The target is a MafI family immunity protein from Enterobacterales. Its binding site is a mostly helical surface that mixes acidic side chains with nonpolar and aromatic patches, and the binder is a nanobody.

Target sequence: MFAERIISFGRKLNGKLDQGLLDGALDYIKFNEEPLALEILCDHICEYDINVSQAEYDEVIELAKDMGFDINDAPYKHMKDLVI

Starting binder sequence: QVQLVESGGGLVQAGGSLRLSCAASGFTVGSYTMGWYRQAPGKEREFVAAILGFSGSTYYADSVKGRFTISRDNAKNTVYLQMNSLKPEDTAVYYCAVELPSEESGSGDYQYWGQGTQVTVSS

A model of the two together, with the target as the first chain:
């Protein structure tokens, strides 16, 4: 369930986030480390100042909540500043 | 030029502790996701621990959670893995890695690896 949602979100970063970093984050799904995969994607978004749409932001915040992350912590807190 | 040099491996009794160090050069440790991985003979390399570059959050494989702690010292440009309550199944070569954009890695890959350090836990 979460794997498909993480991959779907990650595909929206094609052309925006370095392909190697994107592929590397998604590879953690193969290790059964789905929470880490999402956290790394979002950490990369913040580290490399990747702009996201409001819809993309809403999607990933809902996913993070469903996975049990605290959206008031980094990286999710900082991602608000990258919405355009 | 990116370099990662691991140290601190060795032979230790079950229940013992070791601290691995990963001295980095060519990039700033606190800016990039770094991790520890391990490979036992005849097995695939597996994830052990990571510290994320932007958030500083730490993650652990279930098999080491509660026993291992990843940390970094930005002043020394070094990442550590504190390994407590070691078990024979922790025996492996431990690798430090950093995640860099493809162009910065110099190899076209997103990860750059050290040479590894052997950890052997006797029963």
């Amino acid at each position: 369930m979460f794997a498909e949602r993480i991959i779907s979100f990650g595909r929206k970063l094609n052309g925006k986030l370095d392909q190697g970093l994107l592929d590397g984050a998604l590879d953690y799904i193969k290790f059964n480390e789905e929470p880490l995969a999402l956290e790394i994607l979002c950490d990369h978004i913040c580290e490399y100042d990747i702009n996201v749409s409001q819809a993309e932001y809403d999607e990933v915040i809902e996913l993070a909540k469903d996975m049990g992350f605290d959206i008031n912590d980094a990286p999710y807190k900082h991602m608000k500043d990258l919405v355009i | 030029q990116v370099q990662l040099v691991e140290s601190g491996g060795g032979l230790v009794q079950a229940g013992g502790s070791l601290r691995l160090s990963c001295a980095a050069s060519g990039f700033t440790v606190g800016s990039y996701t770094m991790g520890w991985y391990r490979q036992a003979p005849g097995k695939e390399r597996e994830f052990v621990a990571a510290i994320l570059g932007f958030s500083g959050s730490t993650y652990y494989a279930d098999s080491v959670k509660g026993r291992f702690t990843i940390s970094r010292d930005n002043a020394k440009n070094t990442v550590y893995l504190q390994m407590n309550s070691l078990k024979p199944e922790d025996t492996a070569v431990y690798y430090c890695a950093v995640e860099l954009p493809s162009e910065e890695s110099g190899s076209g890959d997103y990860q750059y690896w050290g040479q590894g350090t052997q950890v052997t836990v006797s029963s």

All structures and effects on binding described here are computed rather than measured. Numbering runs sequentially along each chain, not by an antibody scheme. Each mutant edits the best binder so far, called the reference, and is compared with it.

The first mutant combines L52E and S55K in CDR2. L52 rests against target E39, I40 and D43, while S55 hydrogen-bonds to target D43 and touches A74. In this variant, the predicted hold on the target is far weaker, and no reliable pose emerges. A new carboxylate beside acidic residues may be repelled, and lysine may be too long to replace serine.

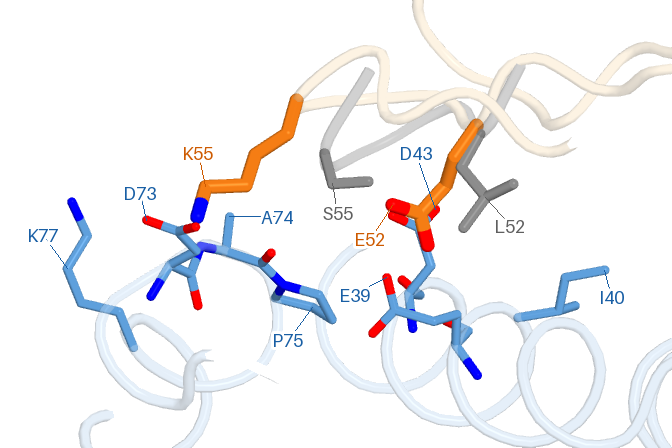
L52E and S55K are overlaid on the reference pose near target E39, I40, D43 and A74, with old side chains gray, new ones orange and target residues blue. These views use one predicted model apiece and draw its polar contacts as dashes; the text counts only contacts that most of the models share.

E99L and S102E alter CDR3, where E99 grazes target L21, Y28, I40 and H44, and S102 hydrogen-bonds to target D18 through both backbone and side chain. For this pair, predicted binding is steady, and the reference stays. L99 meets target G24 and I40, while E102 touches target G20 and keeps only the backbone bond to D18. Added packing may offset the lost bond.

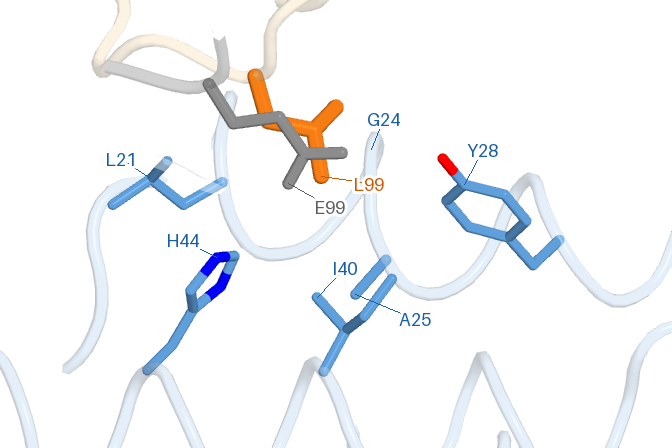
E99L is shown among target L21, G24, Y28, I40 and H44.

F54Y and Y110H change two aromatic residues. F54 lies against target D43, C46, E47, P75 and H78, and Y110 against target G20, L21 and G24. Against the reference, the computed outcome is flat, and neither edit is kept. Y54 adds a hydrogen bond to target H78, whereas H110 retains only the G20 contact. The edits may be individually neutral or may cancel.

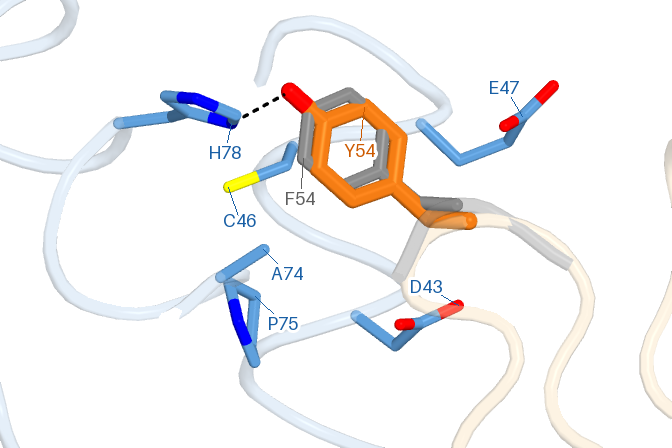
F54Y is shown with target D43, C46, E47, P75 and H78.

T33V in CDR1 is paired with S102T. T33 only brushes target D43 and H44, and S102 bonds to target D18. Predicted affinity improves, and this mutant becomes the reference. V33 reaches target I40, while T102 preserves the bonds to D18 and also packs against it. Extra nonpolar contact is a plausible cause, though neither edit can be credited alone.

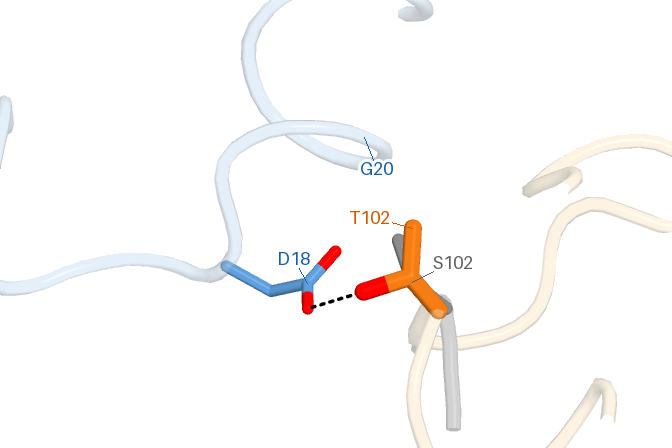
S102T is shown beside target D18 and G20.

L52Y and Y110A replace the leucine against target E39, I40 and D43 and the tyrosine over target G20 and G24. Modelled binding after these edits is greatly reduced, and the binder cannot be placed with confidence. Tyrosine may crowd position 52, while alanine removes the ring at 110.

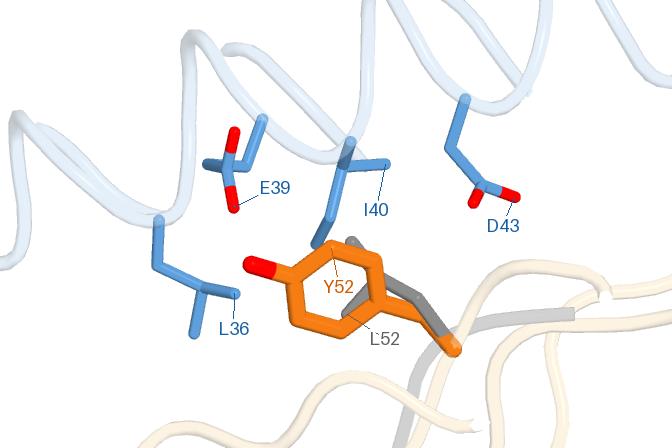
L52Y is overlaid on the reference pose near target L36, E39, I40 and D43.

L52F and Y110H act on the same two residues and their contacts. In this variant, the binder's hold is predicted to be much weaker, with no dependable pose. Because Y110H is tolerated alongside F54Y, suspicion falls on the bulkier residue at 52, although that comparison involves a different background.

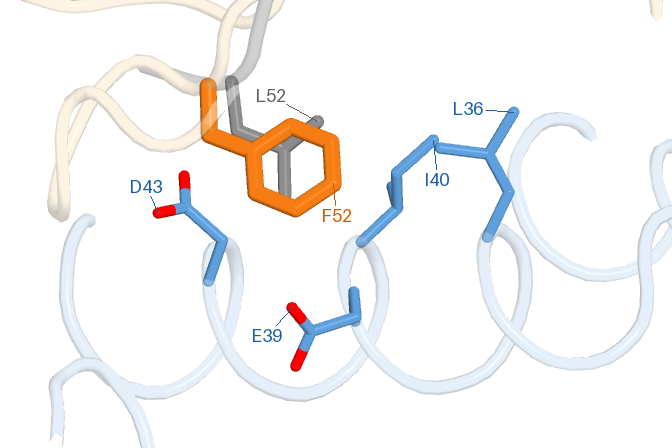
L52F is shown with target L36, E39, I40 and D43.

G53F and T102S replace a glycine that skims target D43 and E47 and the threonine bonded to target D18. For this pair, computed binding is lower. F53 touches target E47 and makes a backbone hydrogen bond to D43, while S102 keeps the bonds to D18 but loses the packing. That loss, or strain from fitting a large ring into CDR2, could be responsible.

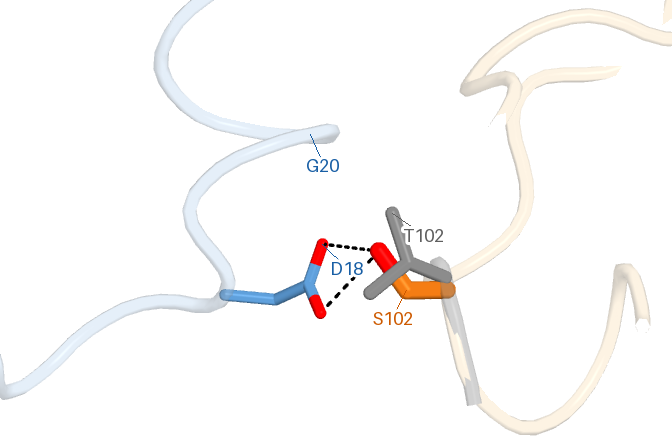
T102S is shown next to target D18 and G20.

G53P alone changes the same glycine near target D43 and E47. The computed outcome is positive for binding, and the edit joins the reference. P53 sits against target D43, and binder Y37 and E99 gain contact with target F31 and Y28, respectively. Proline probably adds compact packing while stiffening the loop in a suitable shape.

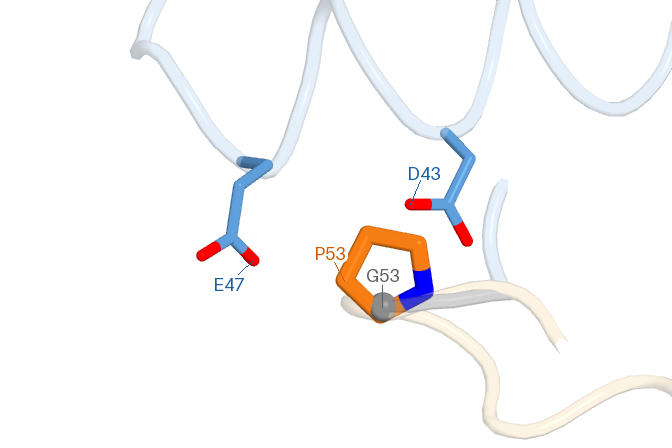
G53P is shown beside target D43 and E47.

F54I and E99R replace the ring lying against target C46, P75, H78 and their neighbours, and a glutamate now hydrogen-bonded to target Y28. Predicted affinity worsens sharply, leaving no trustworthy pose. Branched isoleucine may cover the patch less well than a flat ring, and arginine may be too large for position 99.

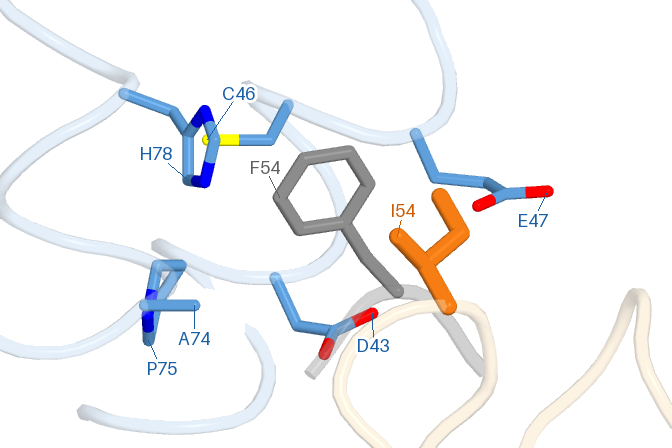
F54I is overlaid on the reference pose among target D43, C46, E47, P75 and H78.

T102A removes a hydroxyl that bonds to target D18. Modelled binding after this edit is essentially unchanged, and the reference keeps threonine. A102 retains the backbone bond to D18, while binder Y37 and F47 lose contact with target F31. The side-chain bond therefore appears dispensable.

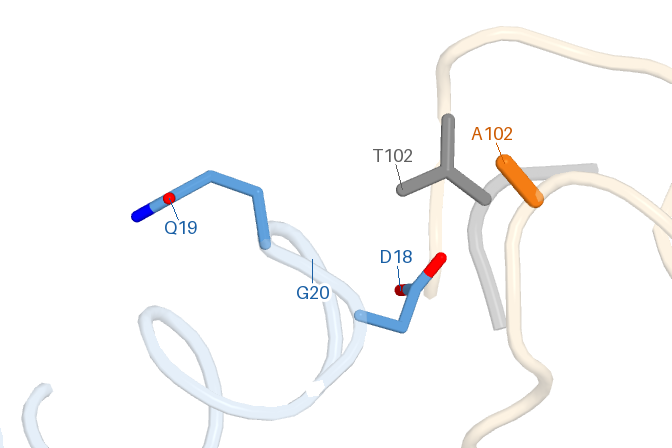
T102A is shown with target D18, Q19 and G20.

Y32R and L100V change residues in marginal contact with target Y48 and L21, respectively. In this variant, the predicted hold is stronger, and both edits are carried forward. R32 has no stable partner, and V100 only grazes target G20 and L21. Binder Q111 takes over from E99 in bonding to target Y28. These contacts do not clearly explain the gain.

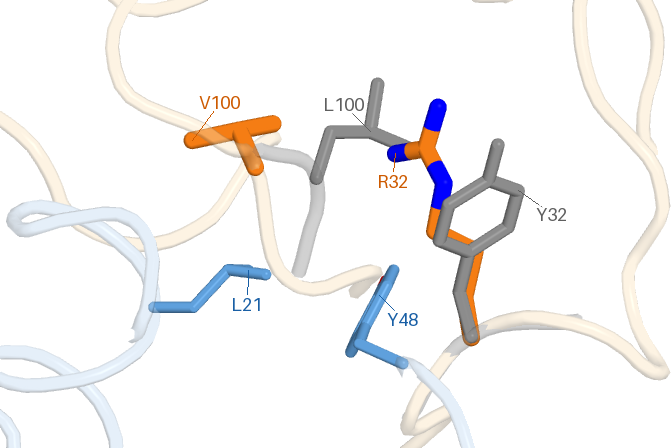
L100V and Y32R are shown with target L21 and Y48.

T102Y replaces a threonine that now bonds to target D18 and the backbone of G20. For this edit, predicted binding is lower. Y102 keeps its backbone bond to D18, lies along target Q19 and G20 and bonds to D23, but its other former hydrogen bonds disappear, as does that between binder Q111 and target Y28. Since alanine is tolerated here, the ring's bulk is a likelier cause than the missing threonine hydroxyl.

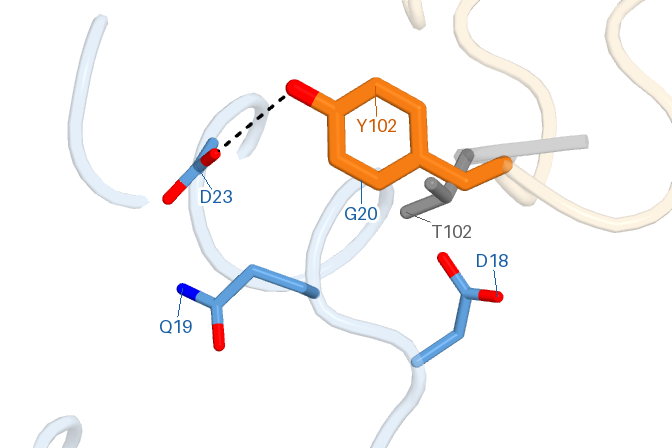
T102Y is shown with target D18, Q19, G20 and D23.

L52F and S55G alter the leucine against target E39, I40 and D43 and the serine bonded to D43. The computed outcome is strongly negative, and the pose is uncertain. Glycine removes a hydroxyl and may loosen the loop, but the result also fits the earlier losses with an aromatic residue at 52.

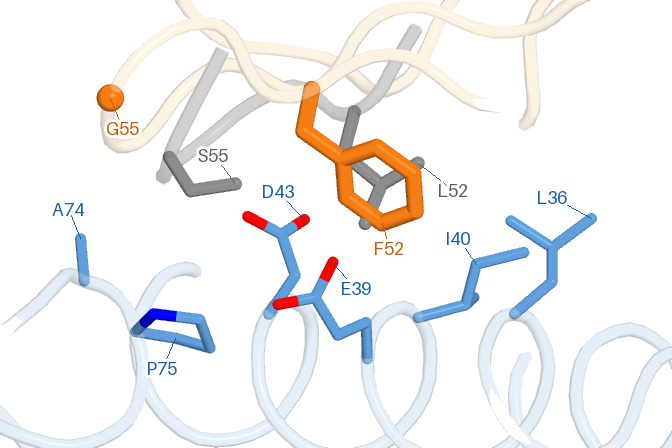
L52F and S55G are shown near target E39, I40, D43 and A74.

E99N shortens a side chain that now touches target L21 and hydrogen-bonds to H44. Predicted affinity worsens. N99 gives up both interactions and meets target G24 instead. Because leucine is tolerated here in an earlier pair, asparagine's short, polar side chain may matter more than the loss of charge.

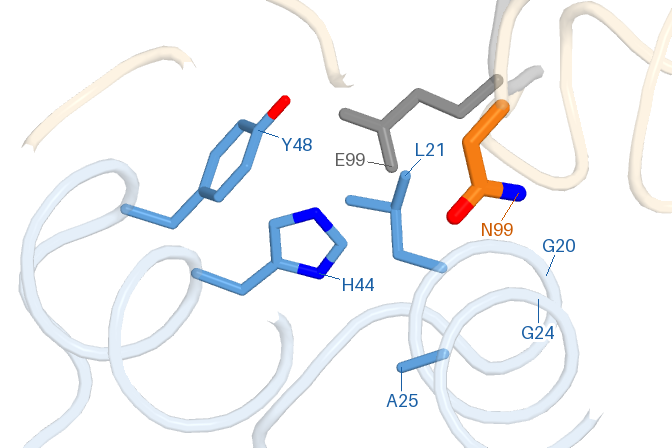
E99N is shown among target L21, G24, H44 and Y48.

S55H and Y59M replace the serine bonded to target D43 and a tyrosine that covers target P35, L36 and E39 and bonds to E39. Modelled binding after these edits is greatly reduced, with no reliable placement of the binder. Histidine may not fit the serine's space, and methionine lacks both the ring and the hydroxyl of tyrosine.

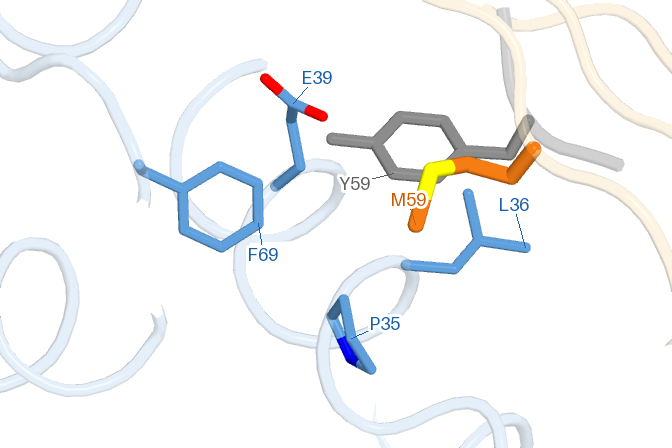
Y59M is shown with target P35, L36, E39 and F69.

P53G and T102S restore two starting residues. P53 contacts target D43 and E47, and T102 bonds to target D18 and G20. In this variant, the predicted hold is far weaker. S102 preserves those hydrogen bonds, while G53 trades the proline's packing for a backbone bond to D43. Given the earlier gain from G53P alone, losing proline probably contributes.

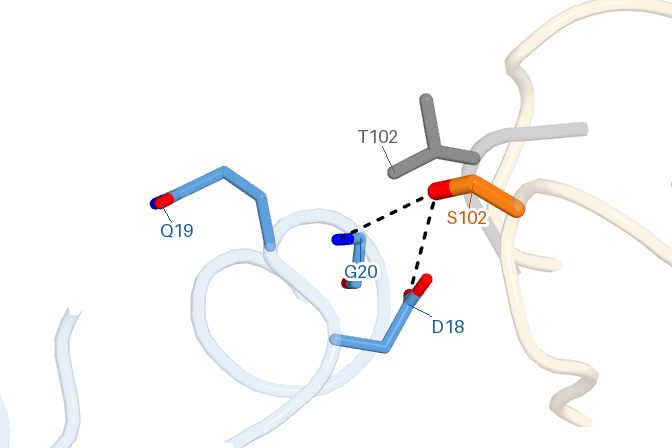
T102S is shown beside target D18, Q19 and G20.

P53T and P101H replace two prolines, the first against target D43 and E47 and the second against target L21. For this pair, computed binding is lower. T53 hydrogen-bonds to target D43, and H101 keeps the L21 contact while bonding to target Y48. The new bonds may not repay the loss of loop rigidity.

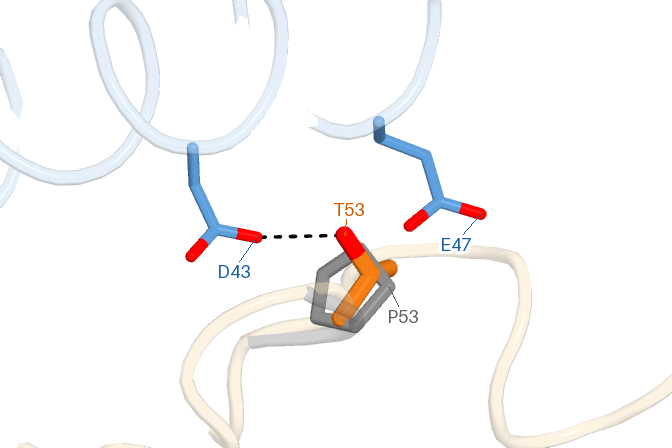
P53T is shown next to target D43 and E47.

The best design carries Y32R, T33V, G53P, L100V and S102T. It has a confidently modelled interface and is predicted to bind far better than the starting nanobody.

Final binder sequence: QVQLVESGGGLVQAGGSLRLSCAASGFTVGSRVMGWYRQAPGKEREFVAAILPFSGSTYYADSVKGRFTISRDNAKNTVYLQMNSLKPEDTAVYYCAVEVPTEESGSGDYQYWGQGTQVTVSS

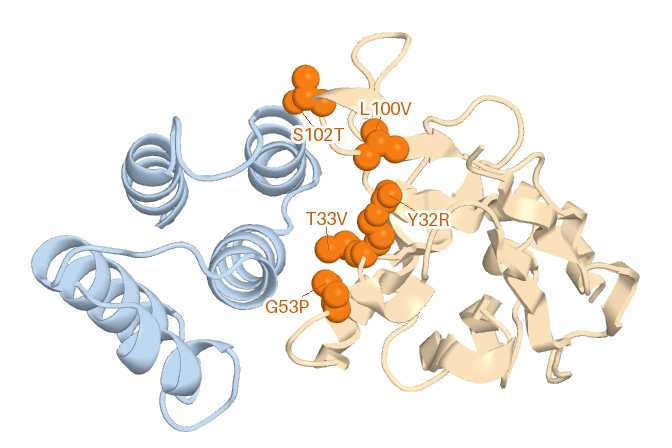
The final complex is shown with the target pale blue, the binder pale orange and the side chains that differ from the start as orange spheres.

The predictions favor a binder whose CDR2 fits closely around target D43: leucine at 52, proline at 53, an aromatic ring at 54 and a small hydrogen-bonding serine at 55. Binder Y59 extends this surface over target P35, L36 and E39, V33 supplies nonpolar contact with target I40, and framework Y37 and F47 meet target Y28. In CDR3, they favor glutamate over asparagine at 99 and a small residue at 102 whose backbone bonds to target D18, with binder P101, Y110 and Q111 lining the target helix from L21 to Y28.

The predictions disfavor tyrosine at 102 and, on the less direct evidence of paired edits, acidic or aromatic residues at 52, replacement of S55 or P53, and loss of the rings at 54 and 59. On this surface, compact packing and a well-set loop shape appear to count for more than additional hydrogen bonds.